# Walking a nanobody across the surface of a UPF0033 domain

Target, the bacterial UPF0033 domain-containing protein: METLDLRGLLCPLTWARTKYALSRLKPGADLLVLVDHRPAVPDIRRNAEETGNEVVSSRETDPGVWEMVLRKG

Starting nanobody: QVQLQESGGGLVQAGGSLRLSCAASGTLDNLLLMGWYRQAPGKERELVAGILGSGTIVYADSVKGRFTISRDNAKNTVYLQMNSLKPEDTAVYYCAVELLNPDNPFKPIEYWGQGTQVTVSS

The predicted pose of the binder on its target:
Amino acid sequence: METLDLRGLLCPLTWARTKYALSRLKPGADLLVLVDHRPAVPDIRRNAEETGNEVVSSRETDPGVWEMVLRKG
Amino acid sequence: QVQLQESGGGLVQAGGSLRLSCAASGTLDNLLLMGWYRQAPGKERELVAGILGSGTIVYADSVKGRFTISRDNAKNTVYLQMNSLKPEDTAVYYCAVELLNPDNPFKPIEYWGQGTQVTVSS
């Protein structure tokens, strides 16, 4: 599982980075995404689902830090 | 390779204005972001404003309405107009260029300027 660390970044740069990473993965592969910009979580979820990918999990691991697991469609 | 030259920093009283410029040499193929980060003493570097390769502009919440980023594509130059400056804007401002990396899609190719000091006195 590859890791994409986007802490310190803002929407929509966080999705731009995630989109490129997903485009380079094989179907069924998982991507771990770290963000600390609260609006990035629903933005990545919406865009990932709209582009045929799955949000496997999303959790706040520390105050203000989220780990999202995405699955390439 | 890309080299970045920042200019325009300095000392200003609160409420004042400064304009930063950053000129990039070289080719900006596969541009992800061109813009500014800042780092205050004892704090982590944070994105202030950027122009994405798509043309979309992003601002940190702390600067929205006060800072304006613009780009002159003919000169590969970005400008940050900083108005209504506050002491909390005091930092070293770094111009940055981030390119999509075909060899590592999880880590962009990054180029950084040497930084310019902005000090806002009360």

Every structure and every effect on binding described here was computed, not measured in a laboratory. Residues are numbered sequentially along each chain, not by an antibody numbering scheme.

## Step 1: F106G

Replacing Phe106 with glycine in CDR3 of the starting nanobody was predicted to be strongly deleterious, so the starting design remained the incumbent. Phe106 had packed its aromatic ring against the target's Glu2, Ala21, Leu25 and Leu31, while its backbone hydrogen-bonded to the target's Arg17. With Gly106, the model no longer placed the binder reliably. Glycine has no side chain to fill a largely greasy site, which probably accounts for much of the loss.

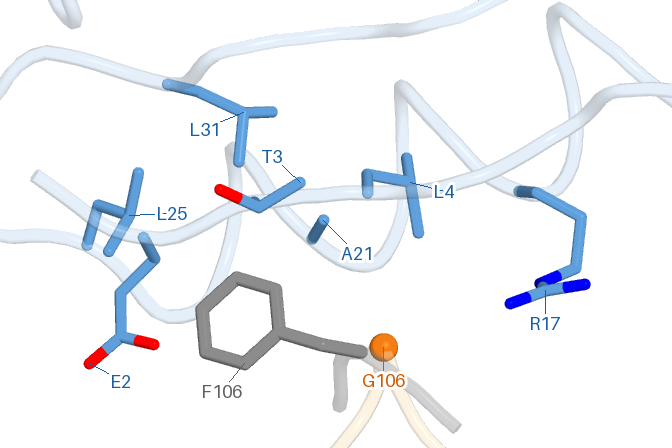
F106G laid onto the earlier design's pose, with the old side chain in gray, the new residue in orange and target residues including Glu2, Leu4, Arg17, Ala21 and Leu31 in blue. These views use one predicted model apiece and draw its polar contacts as dashes; only those that persist from model to model count as bonds in the text.

## Step 2: P102K

The P102K substitution, also in CDR3, was predicted to diminish binding severely, and the incumbent was kept. Pro102 had met the target through its backbone, which hydrogen-bonded to the target's Arg24. Lys102 left the model without a dependable placement, so that bond could not be counted on. A likely contributor is charge: lysine brings a positive group close to an arginine that is itself positive.

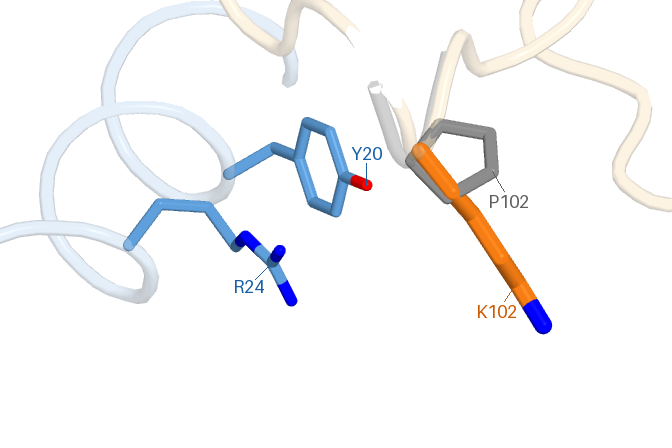
P102K, shown with the target's Tyr20 and Arg24.

## Step 3: E98G

With glycine in place of Glu98, near the start of CDR3, the modelled interface deteriorated drastically, and the incumbent stood. Glu98 had made only marginal contact with the target's Leu13, yet the variant gave no trustworthy pose. So slight a contact cannot explain so large a drop. Losing the charged side chain may have disturbed the nanobody's own loop, though the contacts do not show this.

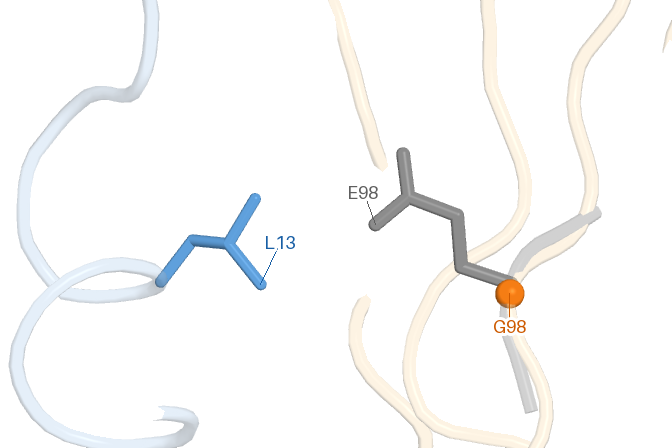
E98G laid onto the earlier design's pose, shown with the target's Leu13.

## Step 4: N101G

Exchanging Asn101 for glycine was predicted to be highly deleterious, leaving the incumbent in place. This CDR3 residue had reached the target through its backbone, with a hydrogen bond to the target's Tyr20. Glycine has a backbone too, but the binder's position could no longer be predicted with confidence. Perhaps asparagine's polar side chain helped to hold the loop in a shape that presented this bond.

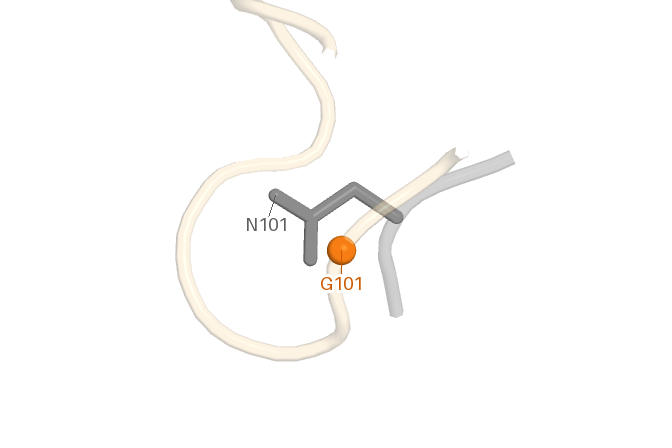
N101G, with no target residue close enough to be drawn.

## Step 5: E110D

The E110D substitution, late in CDR3, was predicted to weaken binding greatly, and the incumbent went on unchanged. Neither Glu110 nor Asp110 had a lasting contact with the target. The losses appeared elsewhere in the binder: Leu52 and Thr56 gave up their packing on the target's Pro12, and Asn101 lost its backbone hydrogen bond to the target's Tyr20. Since the charge was the same, the shorter side chain is the natural suspect, acting indirectly through the nanobody itself.

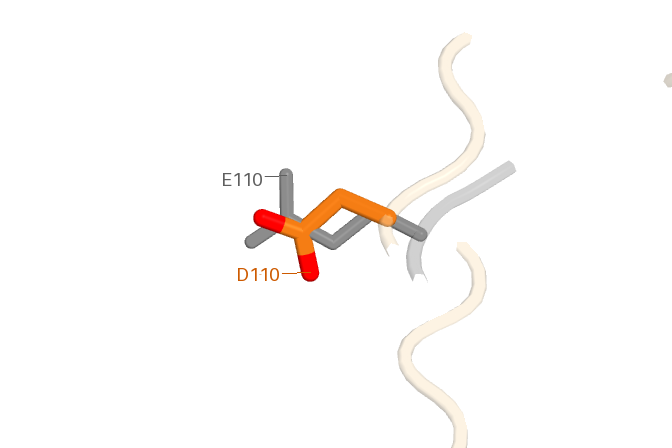
E110D, with no target residue close enough to be drawn.

## Step 6: E98I

At position 98 again, this time with isoleucine, the prediction was a steep loss of binding, and the incumbent survived. Glu98 had barely met the target's Leu13. A greasy side chain might have seemed a better partner for that leucine, but no reliable pose emerged. Like glycine at this position, isoleucine removes the negative charge, so that charge may matter to the loop; the target contacts alone do not settle it.

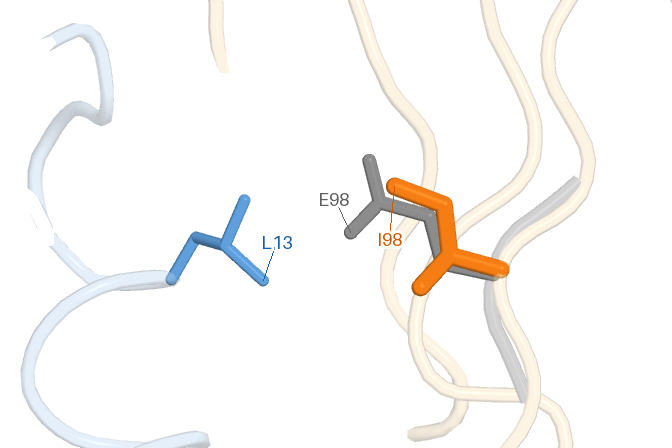
E98I laid onto the earlier design's pose, shown with the target's Leu13.

## Step 7: N101V

Putting valine at position 101 was predicted to be severely deleterious, so the incumbent was retained. As before, what stood to be lost was the backbone hydrogen bond from Asn101 to the target's Tyr20, and the variant's pose was too uncertain to show it surviving. Valine has bulk that glycine lacks, but neither has asparagine's polar amide, which is consistent with a supporting role for that group.

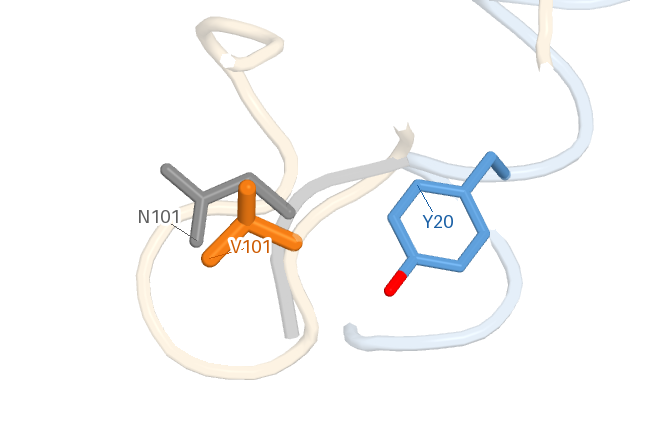
N101V, shown with the target's Tyr20.

## Step 8: I57T

The I57T substitution in CDR2 was predicted to boost binding, and the design carrying it became the new incumbent. Ile57 had no lasting contact with the target, and Thr57 only grazed the target's Pro12. That is too little to explain the gain. Threonine is more polar than isoleucine, which may suit a position that is not buried against the target, but this remains a guess.

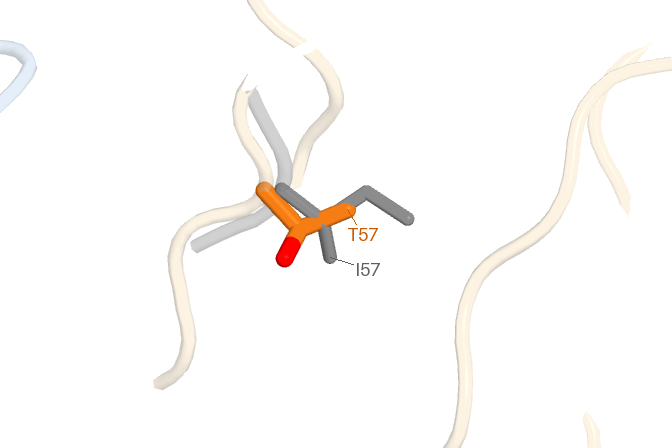
I57T, with no target residue close enough to be drawn.

## Step 9: P102E

On the incumbent with Thr57, changing Pro102 to glutamate was predicted to be neutral, and the substitution was not kept. The backbone hydrogen bond to the target's Arg24 was present before and after. Glutamate's negative charge is at least compatible with a nearby arginine, unlike the positive charge of lysine, but no new contact formed from its side chain.

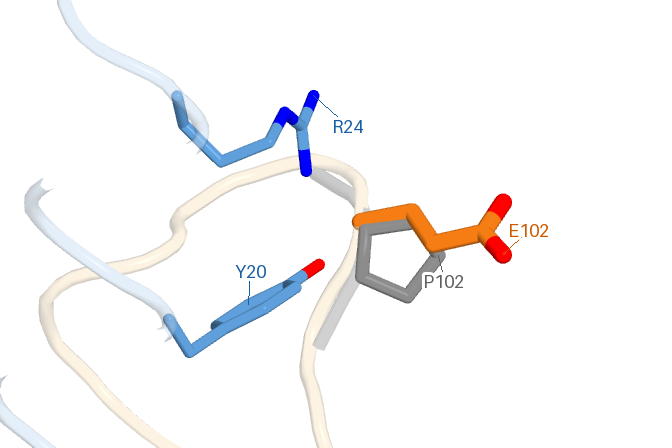
P102E, shown with the target's Tyr20 and Arg24.

## Step 10: P108E

With glutamate at position 108 of CDR3, the modelled interface deteriorated, and the incumbent was left as it was. Pro108 had packed against the target's Arg17. Glu108 still did so and added a salt bridge to the same arginine, an apparent improvement on paper. Meanwhile Phe106 lost its packing on the target's Leu4. The new charge pair evidently did not compensate for everything else that changed, possibly including the loss of proline's rigidity.

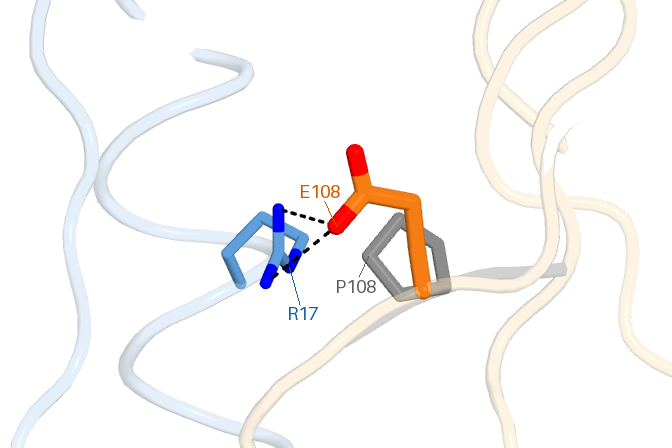
P108E, shown with the target's Arg17.

## Step 11: P108L

Leucine at position 108 was also predicted to diminish binding, so Pro108 stayed in the incumbent. Leu108 kept the packing on the target's Arg17, and Val58 gained contact with the target's Leu10. Against that, Leu47 lost its packing on Leu10 and Thr56 its packing on the target's Pro12. Leucine is greasy like proline but far more flexible, so stiffness in this stretch of loop may be part of what proline supplies.

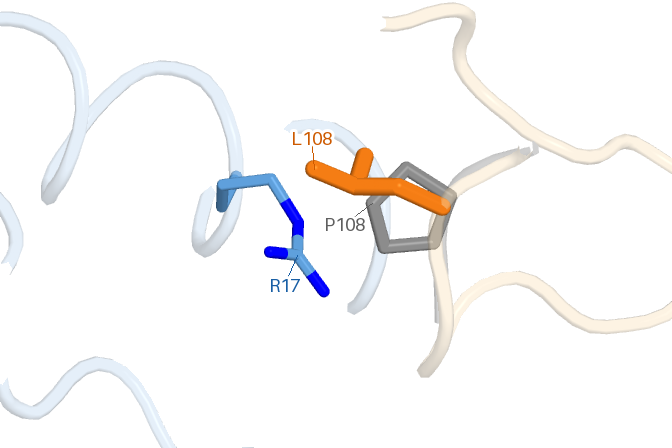
P108L, shown with the target's Arg17.

## Step 12: F106N

The F106N substitution was predicted to be profoundly deleterious, and the incumbent did not change. In that design, Phe106 packed on the target's Glu2, Leu4, Ala21 and Leu31 and kept its backbone hydrogen bond to the target's Arg17. Asn106 yielded no reliable pose. Asparagine has a side chain, unlike glycine, but it is small and polar, a poor replacement for a large aromatic ring among leucines and an alanine.

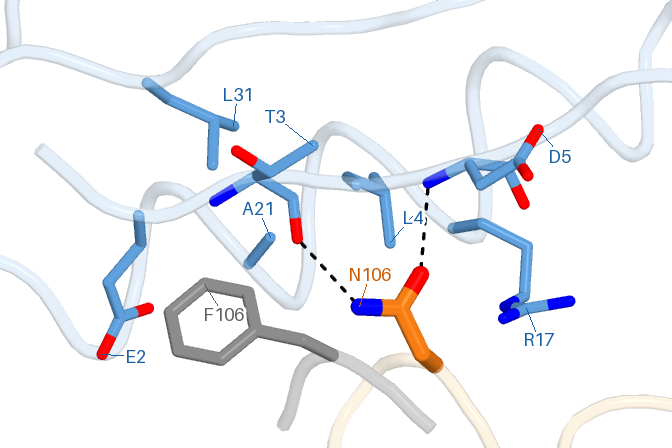
F106N, shown with target residues including Glu2, Leu4, Arg17, Ala21 and Leu31.

## Step 13: L32P

Replacing Leu32 with proline in CDR1 was predicted to cost a great deal of binding, and the incumbent held. Leu32 had packed against the target's Arg17; once proline took its place, the pose could not be trusted. Proline is smaller than leucine and restricts the backbone, so it may have altered the shape of CDR1 as well as reducing the contact surface.

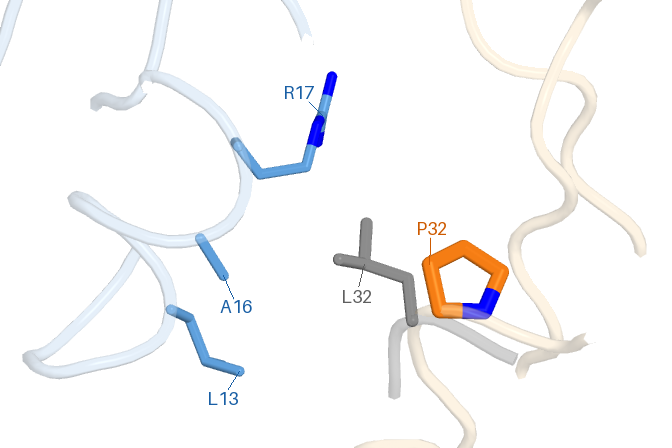
L32P, shown with the target's Leu13, Ala16 and Arg17.

## Step 14: P105V

For P105V, in CDR3, the modelled interface worsened markedly, and the incumbent remained. The listed contacts give no reason: Pro105 packed on the target's Tyr20 and Arg24, and Val105 did the same. Both side chains are nonpolar, so the clearest difference is proline's rigid ring, whose loss may have left the loop less well held.

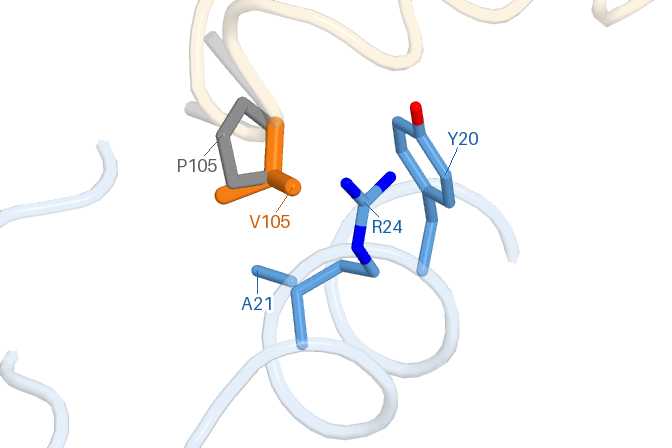
P105V, shown with the target's Tyr20, Ala21 and Arg24.

## Step 15: T56R

The T56R substitution in CDR2 was predicted to be beneficial, and the incumbent now carried Arg56 alongside Thr57. Thr56 had packed on the target's Pro12, and Arg56 kept that contact, while nearby Val58 gained packing on the target's Leu10. Arginine's longer side chain can offer more surface to a neighbor, which may account for some of the gain. No charge pairing with the target appeared.

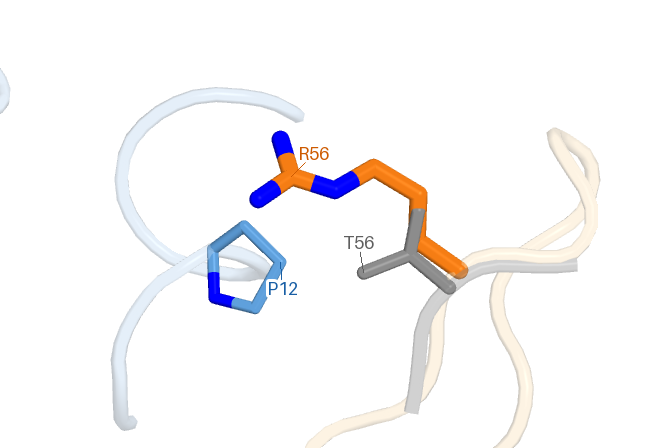
T56R, shown with the target's Pro12.

## Step 16: P108D

Aspartate at position 108 was predicted to be severely deleterious, and the incumbent kept its proline. Pro108 had packed on the target's Arg17. Although aspartate's charge is opposite to arginine's, the model found no dependable arrangement for the variant. As with glutamate and leucine here, the substitution gave up proline's rigid ring, and a favorable charge did not rescue it.

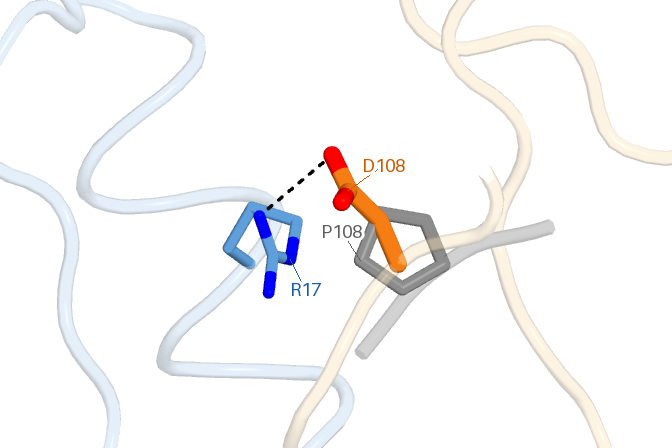
P108D, shown with the target's Arg17.

## Step 17: P102D

Changing Pro102 to aspartate was predicted to make about no difference, so the incumbent was not replaced. The backbone hydrogen bond to the target's Arg24 persisted, and Asp102 added a salt bridge to that arginine and a hydrogen bond to the target's Tyr20. These extra contacts brought no predicted gain. One possible reason is that polar groups must give up water to pair, which can cancel much of the benefit.

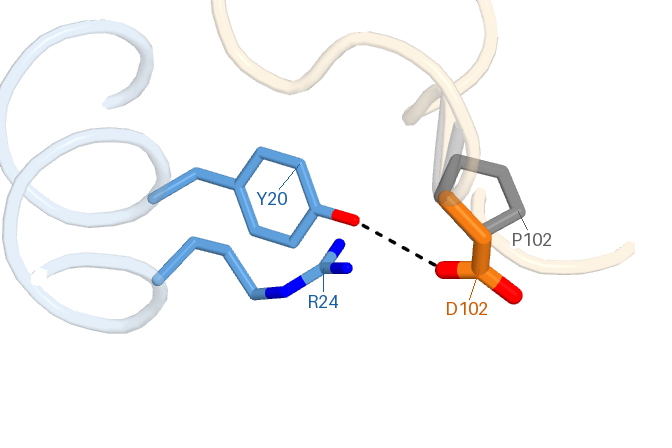
P102D, shown with the target's Tyr20 and Arg24.

## Step 18: L100Y

The L100Y substitution in CDR3 was predicted to strengthen binding, and it entered the incumbent beside Arg56 and Thr57. Leu100 had packed on the target's Tyr20, and Tyr100 packed on the same residue. The partner was unchanged, but the side chain was now larger and aromatic, which plausibly makes a better match for another aromatic ring.

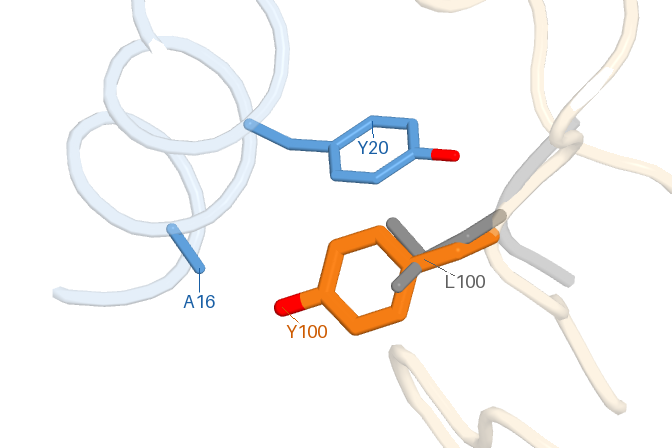
L100Y, shown with the target's Ala16 and Tyr20.

## The final design

The best design overall combined I57T, T56R and L100Y, and its predicted binding was far better than that of the starting nanobody.

Final nanobody: QVQLQESGGGLVQAGGSLRLSCAASGTLDNLLLMGWYRQAPGKERELVAGILGSGRTVYADSVKGRFTISRDNAKNTVYLQMNSLKPEDTAVYYCAVELYNPDNPFKPIEYWGQGTQVTVSS

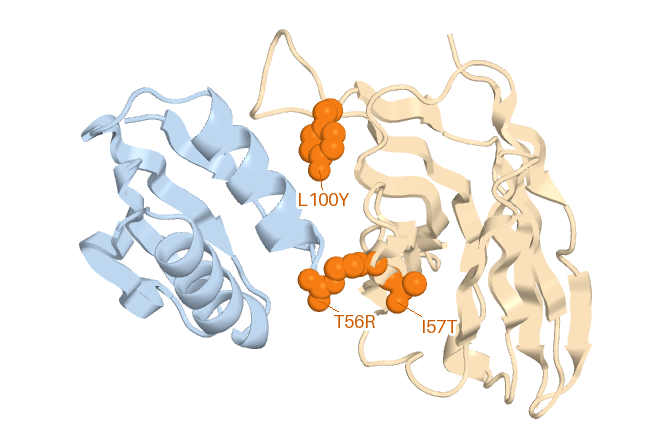
The whole final complex, with the target in pale blue, the binder in pale orange and the side chains changed from the start, at positions 56, 57 and 100, as orange spheres.

## What this target wants from a binder

The predictions favor a large aromatic side chain at position 106, where Phe106 sits among the target's Glu2, Leu4, Ala21 and Leu31; glycine and asparagine both failed badly there. At position 100 they favor tyrosine over leucine against the target's Tyr20. In CDR1, Leu32 packs on the target's Leu13 and Arg17, and proline was a poor substitute. Leu33, Leu47, Leu52 and Val58 extend the greasy contact over the target's Leu10, Pro12 and Leu13, but they were never varied, so their importance is only inferred.

In CDR2, arginine at 56 and threonine at 57 were each preferred to the original residue, the first with a plausible contact to the target's Pro12, the second without a clear explanation.

Much of CDR3 seems to matter for more than its direct contacts. The predictions favor keeping Pro105 and Pro108, perhaps for their stiffness, and keeping Glu98, Asn101 and Glu110, whose replacements all did badly despite few or no side-chain contacts with the target. Position 102 is more forgiving: proline, glutamate and aspartate scored alike, while lysine, facing the target's Arg24, is best avoided.

The broader caution is that an added salt bridge is not a reliable gain. One with the target's Arg17 accompanied a worse prediction, and one with Arg24 changed nothing. On this surface, the predictions reward well-matched packing and an undisturbed CDR3 more consistently than extra charge.